# Designing a minibinder against Mycoplasmopsis bovirhinis MutT

The binder covers a mixed surface on the mutator MutT protein of Mycoplasmopsis bovirhinis: several loops with exposed hydrophobic side chains, alongside charged residues on strands and a helix. Structures and outcomes here all come from computation, so every verdict reflects a predicted interface and no measured affinity.

Target sequence: MSKDVFFQSSDYLFKLRAGYLIIKDNKILLARDYIGSYFYLPGGKIEFGETSCHSVKRELQEELNLKAKETELLFHEENFYYSQIFNSKVHEICFYYKVEVDLLEFMLQDEFELKENNLKTLYFKWINISDLAKIDFFPKSILNYFDL

Starting binder, 94 residues: SPDEEELVEPTEEELAALRALAEEVEADKGDILEEVAFMLRKVMEMRVPQGLVKRLIKAAKRFIKAAKAGDGKTAKEAYDKIVSLNLRILKRNQ

This is the structural model for those sequences.
């Protein structure tokens, strides 16, 4: 069984997520699943028994092999939608943190990929903040954070 | 109705294959992987049109192989097939 806070209750599939924002030279780091068509702030589901802050630190280590020097909660949001795959309404809460890290050499590239596990490869790209409104990414609320 | 296909339970061999594939997918973390595992496990509890389980198993094997190889194009094609078969199965069971 997954440790993720991700379960059916009543008419809703409930889940908690945490994402992290890394800023460098007016760019932010976005991720895309290698079979996906849109970018998103990297992160993942929060596990039972951990805070959203601990989740971000764990995800940062798992996805990028980085240790956060500082973390700052920026905002949270509540999302409600229907999942065709799960055939269920979804009640989702997402927490987004700004993180400060020492970048590794390969991360200085404009794009890079990392194989997170046996079945999952993630693509990462540095996106100019000024270009965010032009690309397909989530969460859209980050545009408000950057006053775009 | 002459258009209605007969719904059958997955065979024991098919249940074993579905379970093994779901477990392999669940061993790794990822939203797409969770979706695939869910679709595979859901079929295990259903009566489905004859032959669709075998096609679902084939698509799932293709997905896993492509994902291991980092072959995004093939993995997406296989994923889309899994979704299509799952939706077909759901429609027939309503």
């Amino acid at each position: 069984m997954s440790k993720d806070v991700f379960f059916q209750s009543s008419d809703y599939l409930f889940k908690l997520r945490a994402g992290y924002l890394i800023i460098k030279d007016n760019k932010i780091l976005l991720a895309r699943d290698y079979i996906g068509s849109y970018f998103y702030l990297p992160g993942g589901k929060i596990e039972f028994g951990e805070t959203s802050c601990h989740s971000v630190k764990r995800e940062l280590q798992e996805e990028l092999n980085l240790k956060a020097k500082e973390t700052e909660l920026l905002f949270h949001e509540e999302n409600f939608y229907y999942s065709q795959i799960f055939n269920s309404k979804v009640h989702e809460i997402c927490f987004y943190y700004k993180v400060e890290v020492d970048l590794l050499e390969f991360m200085l590239q404009d794009e890079f990929e990392l194989k997170e596990n046996n079945l999952k490869t993630l693509y990462f790209k540095w996106i100019n903040i000024s270009d965010l409104a032009k690309i397909d990414f989530f969460p859209k609320s980050i545009l408000n954070y950057f006053d775009l | 109705s002459p258009d209605e296909e007969e719904l059958v339970e997955p065979t024991e061999e098919e249940l074993a294959a579905l379970r093994a594939l779901a477990e392999e997918v669940e061993a790794d973390k990822g939203d797409i992987l969770e979706e695939v595992a869910f679709m595979l496990r859901k079929v295990m509890e259903m009566r489905v049109p004859q032959g669709l389980v075998k096609r679902l198993i084939k698509a799932a094997k293709r997905f896993i192989k492509a994902a291991k190889a980092g072959d995004g194009k093939t993995a997406k094609e296989a994923y889309d097939k899994i979704v299509s078969l799952n939706l077909r199965i759901l429609k027939r069971n309503q």

All substitutions are in the binder. Each variant is built on and compared with the reference, the best design so far, which is initially the starting binder.

## Variant 1

With p.Lys76Asp + p.Leu87Met, predicted binding is essentially unchanged. In helix 4, Lys76 rests against target Ile35, whereas Asp76 packs and hydrogen-bonds with target Tyr34. Met87 extends a marginal contact into packing on target Gln84 and Ile85. However, binder Ile32 and Tyr79 lose target Ile35, so gains and losses may cancel. The reference stays.

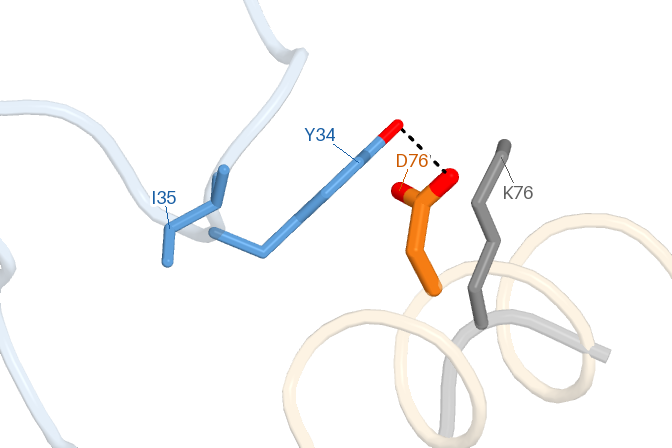
p.Lys76Asp near target Tyr34 and Ile35, with the old side chain gray, the new one orange and target residues blue. These views use one predicted model apiece and draw its polar contacts as dashes; only those that persist from model to model count as bonds in the text.

## Variant 2

p.Ile32Val + p.Glu35Lys + p.Ala67Val comes out far behind in the prediction. Val32 keeps target Ile35 and adds Asp33, while Val67 in helix 3 keeps target Leu119 and adds Thr121. In helix 2, Glu35 lies against target Ile85 and Phe86, but Lys35 retains only Ile85. That loss or the charge reversal could outweigh the additions, though neither is isolated.

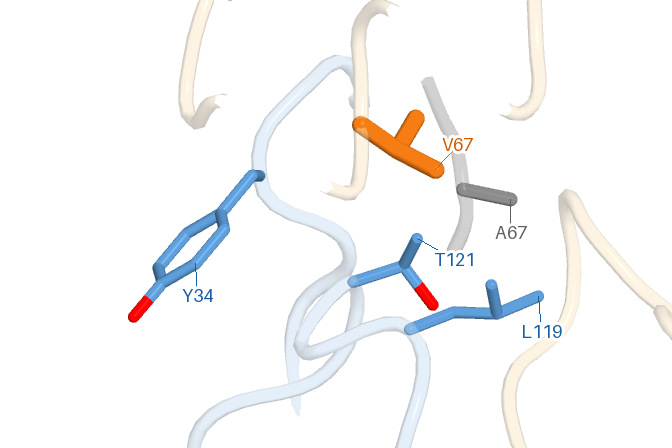
p.Ala67Val beside target Tyr34, Leu119 and Thr121.

## Variant 3

For p.Asp31Glu + p.Glu35Trp, predicted binding is sharply reduced. Asp31 in helix 2 forms salt bridges with target Arg17 and Lys45; the longer Glu31 pairs with target Lys15 instead. Trp35 still packs on target Ile85 and Phe86. A plausible reading is that the carboxylate's reach matters as well as its charge, although the bulky tryptophan may contribute.

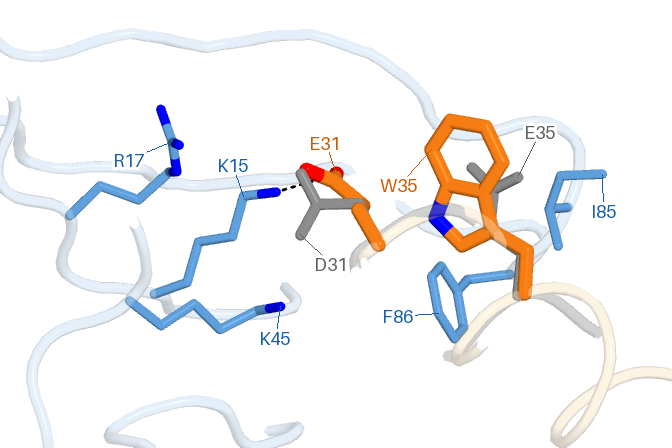
p.Asp31Glu + p.Glu35Trp with target Lys15, Arg17, Lys45, Ile85 and Phe86.

## Variant 4

p.Lys29Asn + p.Met39Arg + p.Ala67Ile falls far behind in the prediction, with no reliable placement on the target. In the reference, loop residue Lys29 pairs with target Glu59 and Glu62, which neutral asparagine cannot do through salt bridges. Arg39 puts charge where methionine meets hydrophobic target Ile85, and Ile67 adds bulk where alanine meets target Leu119. Any of these could be responsible.

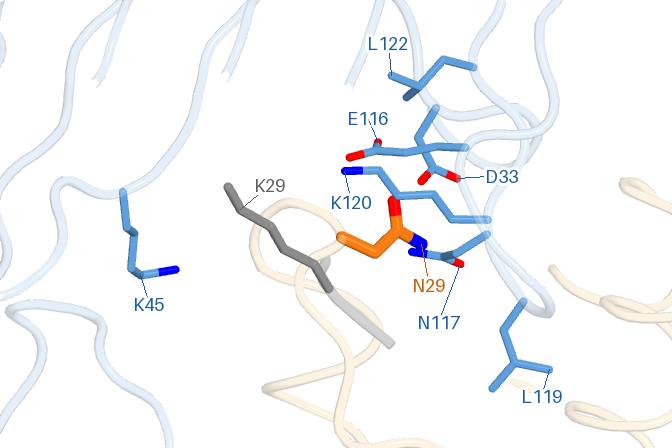
p.Lys29Asn laid onto the earlier design's pose, near target Lys45, Asn117 and Leu119.

## Variant 5

Predicted binding is greatly reduced by p.Asp31Ala + p.Phe63Trp + p.Ala67Ile. The binding mode becomes uncertain, so only the old contacts offer clues. Alanine cannot supply Asp31's salt bridges to target Arg17 and Lys45. The other substitutions enlarge helix 3 side chains, at Phe63, which grazes target Ile35, and Ala67, against target Leu119, so crowding is also possible.

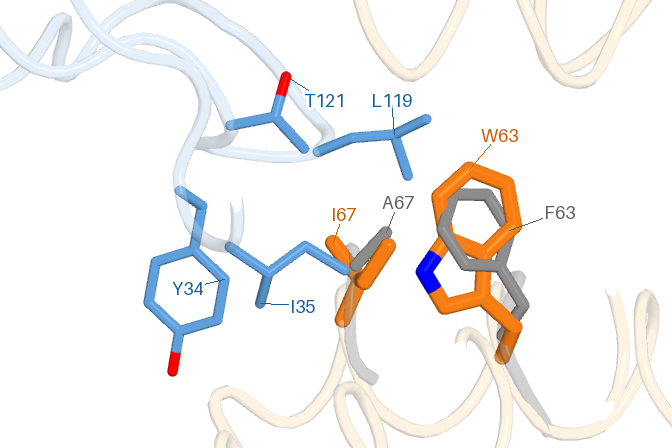
p.Phe63Trp + p.Ala67Ile near target Tyr34, Ile35, Leu119 and Thr121.

## Variant 6

p.Lys29Ile + p.Phe63Trp + p.Gly70Arg lands well behind in the prediction and yields no trustworthy complex. Ile29 removes the charge that pairs with target Glu59 and Glu62, and Trp63 adds bulk near target Ile35. Gly70 has no consistent target contact, but replacing a loop glycine can strain the binder's own backbone.

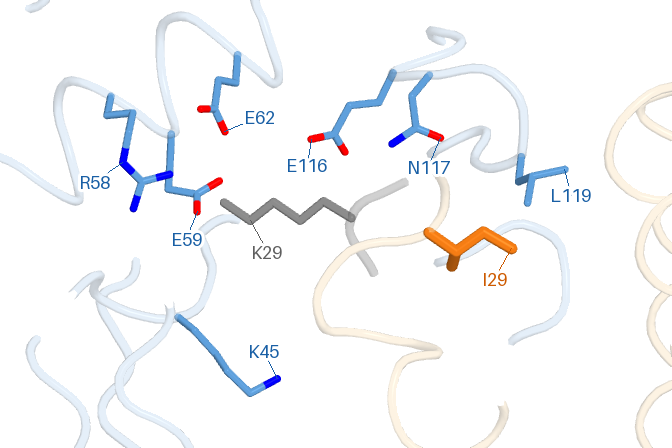
p.Lys29Ile laid onto the earlier design's pose, near target Arg58, Glu59 and Glu62.

## Variant 7

With p.Phe38Pro + p.Lys76Ala + p.Tyr79Phe, predicted binding is heavily reduced and the docking is unresolved. Phe38 packs on target Ile85 and Phe86; proline removes that aromatic ring and probably distorts helix 2. Lys76 and Tyr79 both contact target Ile35, so shortening one and removing the other's hydroxyl may add to the cost.

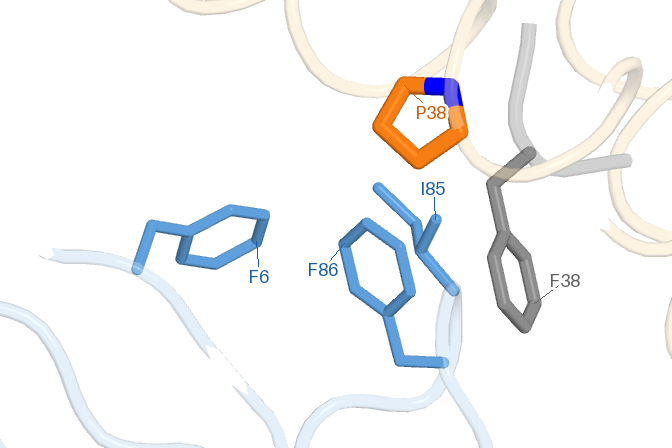
p.Phe38Pro facing target Phe6, Ile85 and Phe86.

## Variant 8

p.Lys29Arg + p.Glu35Leu + p.Ala66Leu comes out far behind in the prediction, without a dependable pose. Arginine preserves the charge facing target Glu59 and Glu62 but changes its shape, near the like-charged target Arg58. Leucine seems reasonable against target Ile85 and Phe86, and Ala66 has no regular target contact. The old contacts leave this result unexplained.

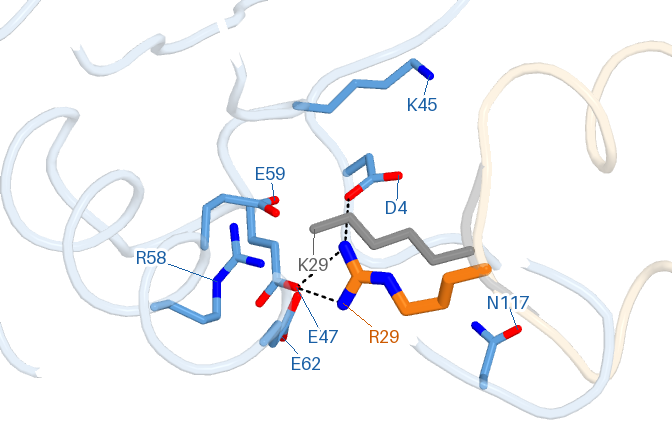
p.Lys29Arg near target Glu47, Arg58, Glu59 and Glu62.

## Variant 9

p.Asp28Ala + p.Gly72Asp leaves predicted binding about the same. Loop residue Ala28 still packs on target Asn117 and Leu119, but loses Asp28's contact with Asn118 and hydrogen bond to the Leu119 backbone. Where Gly72 in helix 4 hardly reaches the target, Asp72 packs on target Tyr34 and Tyr123 and hydrogen-bonds to the latter, possibly compensating. Neither substitution is kept.

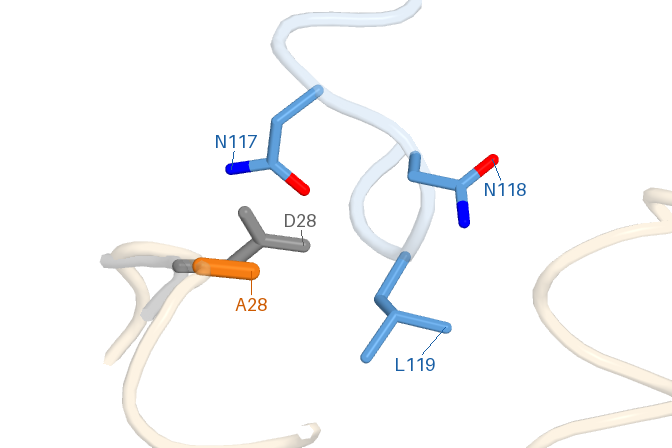
p.Asp28Ala beside target Asn117, Asn118 and Leu119.

## Variant 10

For p.Glu24Val + p.Glu34Ala, predicted binding is reduced. Position 24 in helix 1 only brushes target Leu119, before and after. Ala34 in helix 2 loses the salt bridge to target Lys45, which is the likelier cause, even though it also removes a like-charge encounter with target Asp4.

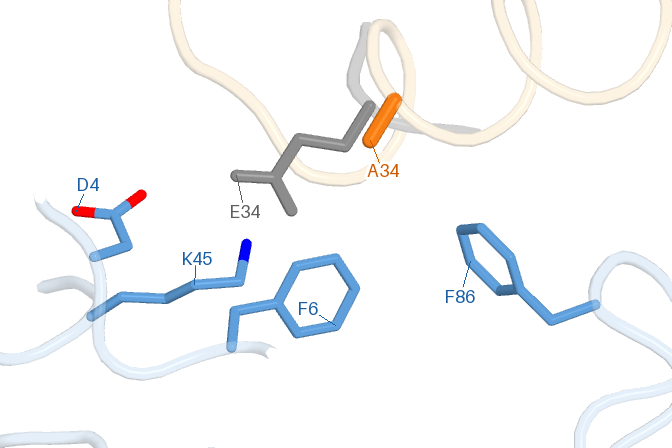
p.Glu34Ala near target Asp4, Phe6, Lys45 and Phe86.

## Variant 11

p.Leu33Ile + p.Glu34Gln trails far behind in the prediction. Ile33 keeps target Leu119 and adds Thr121, while neutral Gln34 gives up the salt bridge to target Lys45. The binder shifts: its Lys29 gains contacts, but its Asp28 loses target Asn117, Asn118 and the Leu119 backbone hydrogen bond. Together with variant 10, this suggests position 34 needs its charge, though branching at 33 may also matter.

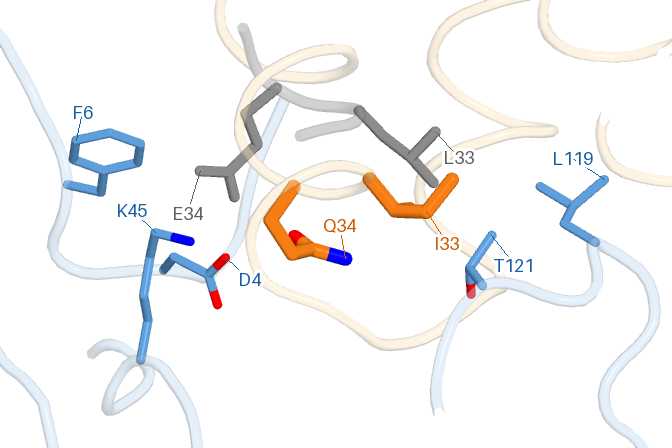
p.Leu33Ile + p.Glu34Gln with target Asp4, Lys45, Leu119 and Thr121.

## Variant 12

With p.Asp28Asn + p.Leu90Arg, predicted binding is improved. Asn28 keeps packing on target Asn117 and Leu119, and its hydrogen bond moves from the backbone of Leu119 to that of Asn118. Leu90 in helix 4 has no lasting target contact, but the long, polar Arg90 hydrogen-bonds to the target Gln84 backbone and packs on Asn87. Binder Glu34 also gains target Phe6, and binder Leu87 gains target Gln84.

Extending the interface is a plausible explanation, but the substitutions are not tested separately. Both are carried forward in the new reference.

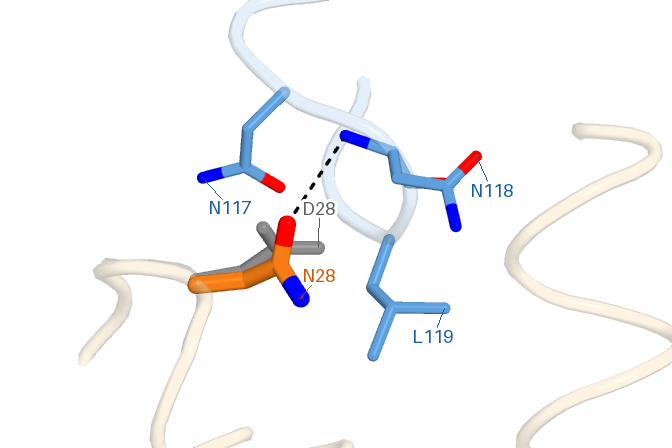
p.Asp28Asn beside target Asn117, Asn118 and Leu119.

## Variant 13

Predicted binding is effectively unchanged by p.Glu45Thr + p.Gly72Pro. Position 45 in helix 2 stays off the interface. Pro72 turns a glancing contact into packing on target Tyr34, and binder Ile32 picks up target Asp33. These additions bring no clear benefit, and the reference stands.

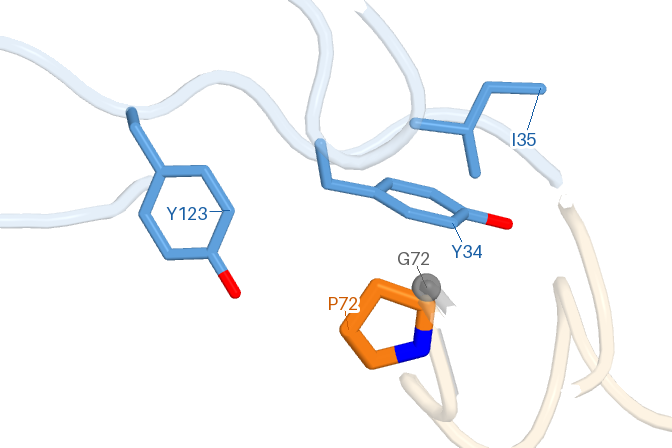
p.Gly72Pro near target Tyr34, Ile35 and Tyr123.

## Variant 14

p.Glu24Val + p.Met39Trp + p.Tyr79Gln ends far behind in the prediction, with no convincing bound arrangement. Position 24 is peripheral, but Met39 packs on target Ile85 and Tyr79 on target Ile35. A rigid indole may not fit where flexible methionine does, and glutamine offers less hydrophobic surface than tyrosine.

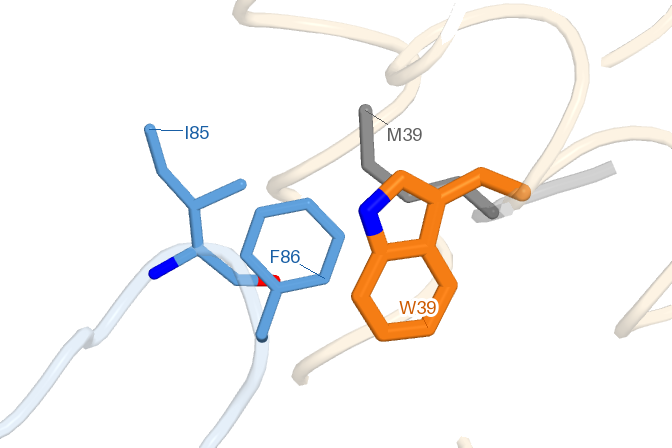
p.Met39Trp facing target Ile85 and Phe86.

## Variant 15

p.Phe38Tyr + p.Glu45Thr comes out level in the prediction. In the current reference, Phe38 packs only on target Phe86, while Tyr38 reaches Ile85 too. Thr45 remains out of contact, and binder Ala67 gains target Tyr34. Retaining the aromatic ring seems to be tolerated, but the variant is not adopted.

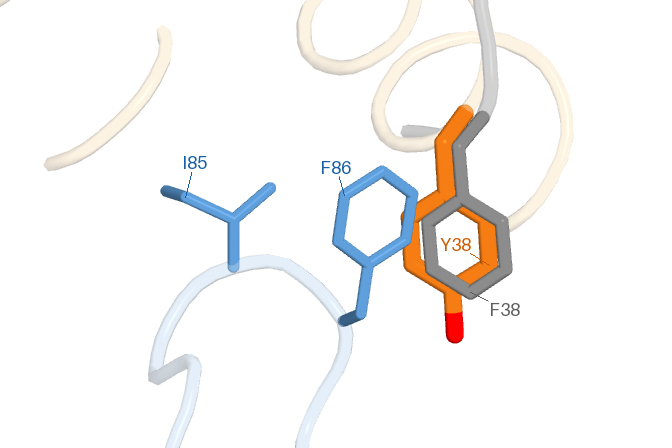
p.Phe38Tyr against target Ile85 and Phe86.

## Variant 16

With p.Phe38Tyr + p.Lys61Glu, predicted binding is again about unchanged. Tyr38 spans target Ile85 and Phe86 as before. Position 61 in helix 3 makes no steady contact with either charge, which probably explains why the reversal is tolerated. The reference stays.

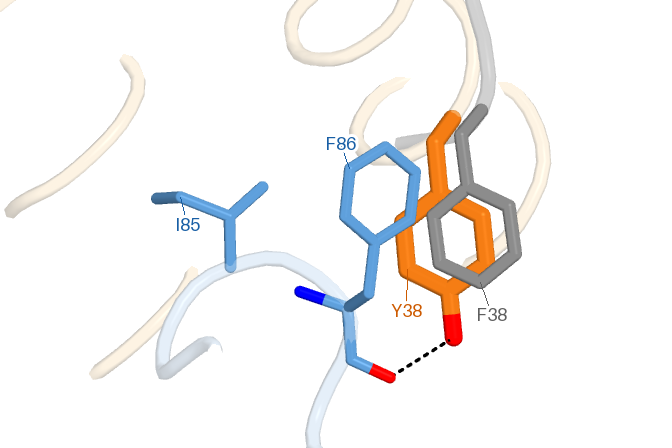
p.Phe38Tyr with target Ile85 and Phe86.

## Variant 17

p.Phe38Tyr + p.Gly72Pro + p.Asn86Tyr comes out ahead in the prediction. Tyr38 and Pro72 repeat their earlier contacts. Asn86 in helix 4 does not engage the target, whereas Tyr86 both packs on target Ile85 and hydrogen-bonds to its backbone, a good match for a ring bearing a hydroxyl.

Since Tyr38 and Pro72 previously appear in neutral variants, Tyr86 is the likeliest contributor, though the combination may be needed. All three are kept.

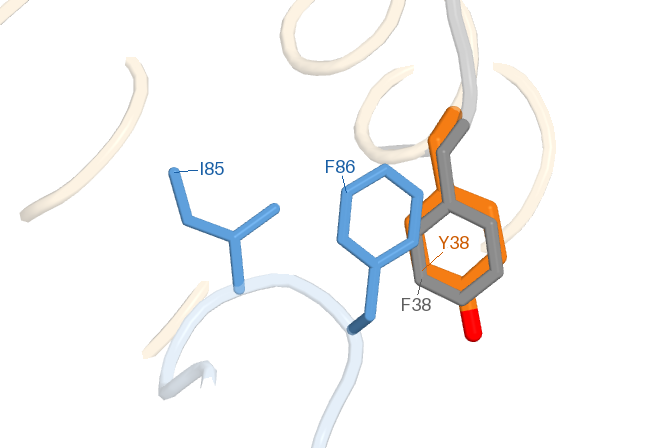
p.Phe38Tyr beside target Ile85 and Phe86.

## The resulting design

The best design overall is variant 17, carrying p.Asp28Asn + p.Phe38Tyr + p.Gly72Pro + p.Asn86Tyr + p.Leu90Arg. Its interface is modelled with confidence, and its predicted binding is greatly improved over the start.

Final sequence: SPDEEELVEPTEEELAALRALAEEVEANKGDILEEVAYMLRKVMEMRVPQGLVKRLIKAAKRFIKAAKAGDPKTAKEAYDKIVSLYLRIRKRNQ

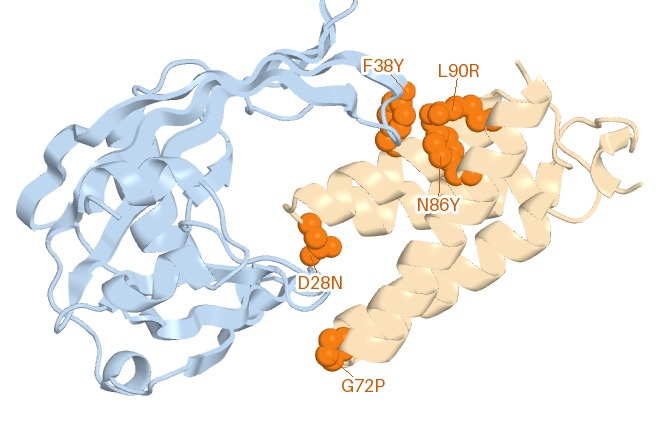
The whole final complex, with the target pale blue, the binder pale orange and side chains that differ from the start as orange spheres.

## What this target wants

The predictions favor keeping the binder's charged core: Lys29 for target Glu47, Glu59 and Glu62, the short Asp31 for target Arg17 and Lys45, and Glu34 for target Lys45.

Around it, they favor close packing on the target's loops. Binder Leu33, a small Ala67 and Lys68 cover target Leu119, with Asn28 hydrogen-bonding nearby. Binder Ile32, Lys76 and Tyr79 cover target Ile35, while Pro72 and Ala75 meet target Tyr34. Binder Glu35, Met39 and an aromatic residue at 38 cover the target's Ile85 and Phe86 patch. Both predicted gains include a long helix 4 side chain, Arg90 or Tyr86, that hydrogen-bonds to the target backbone at Gln84 or Ile85.

The predictions disfavor neutralizing or reshaping the charged core, replacing Glu35 or Met39, enlarging positions 63 or 67, and putting proline at 38. These warnings come from combined substitutions, so each is provisional on its own.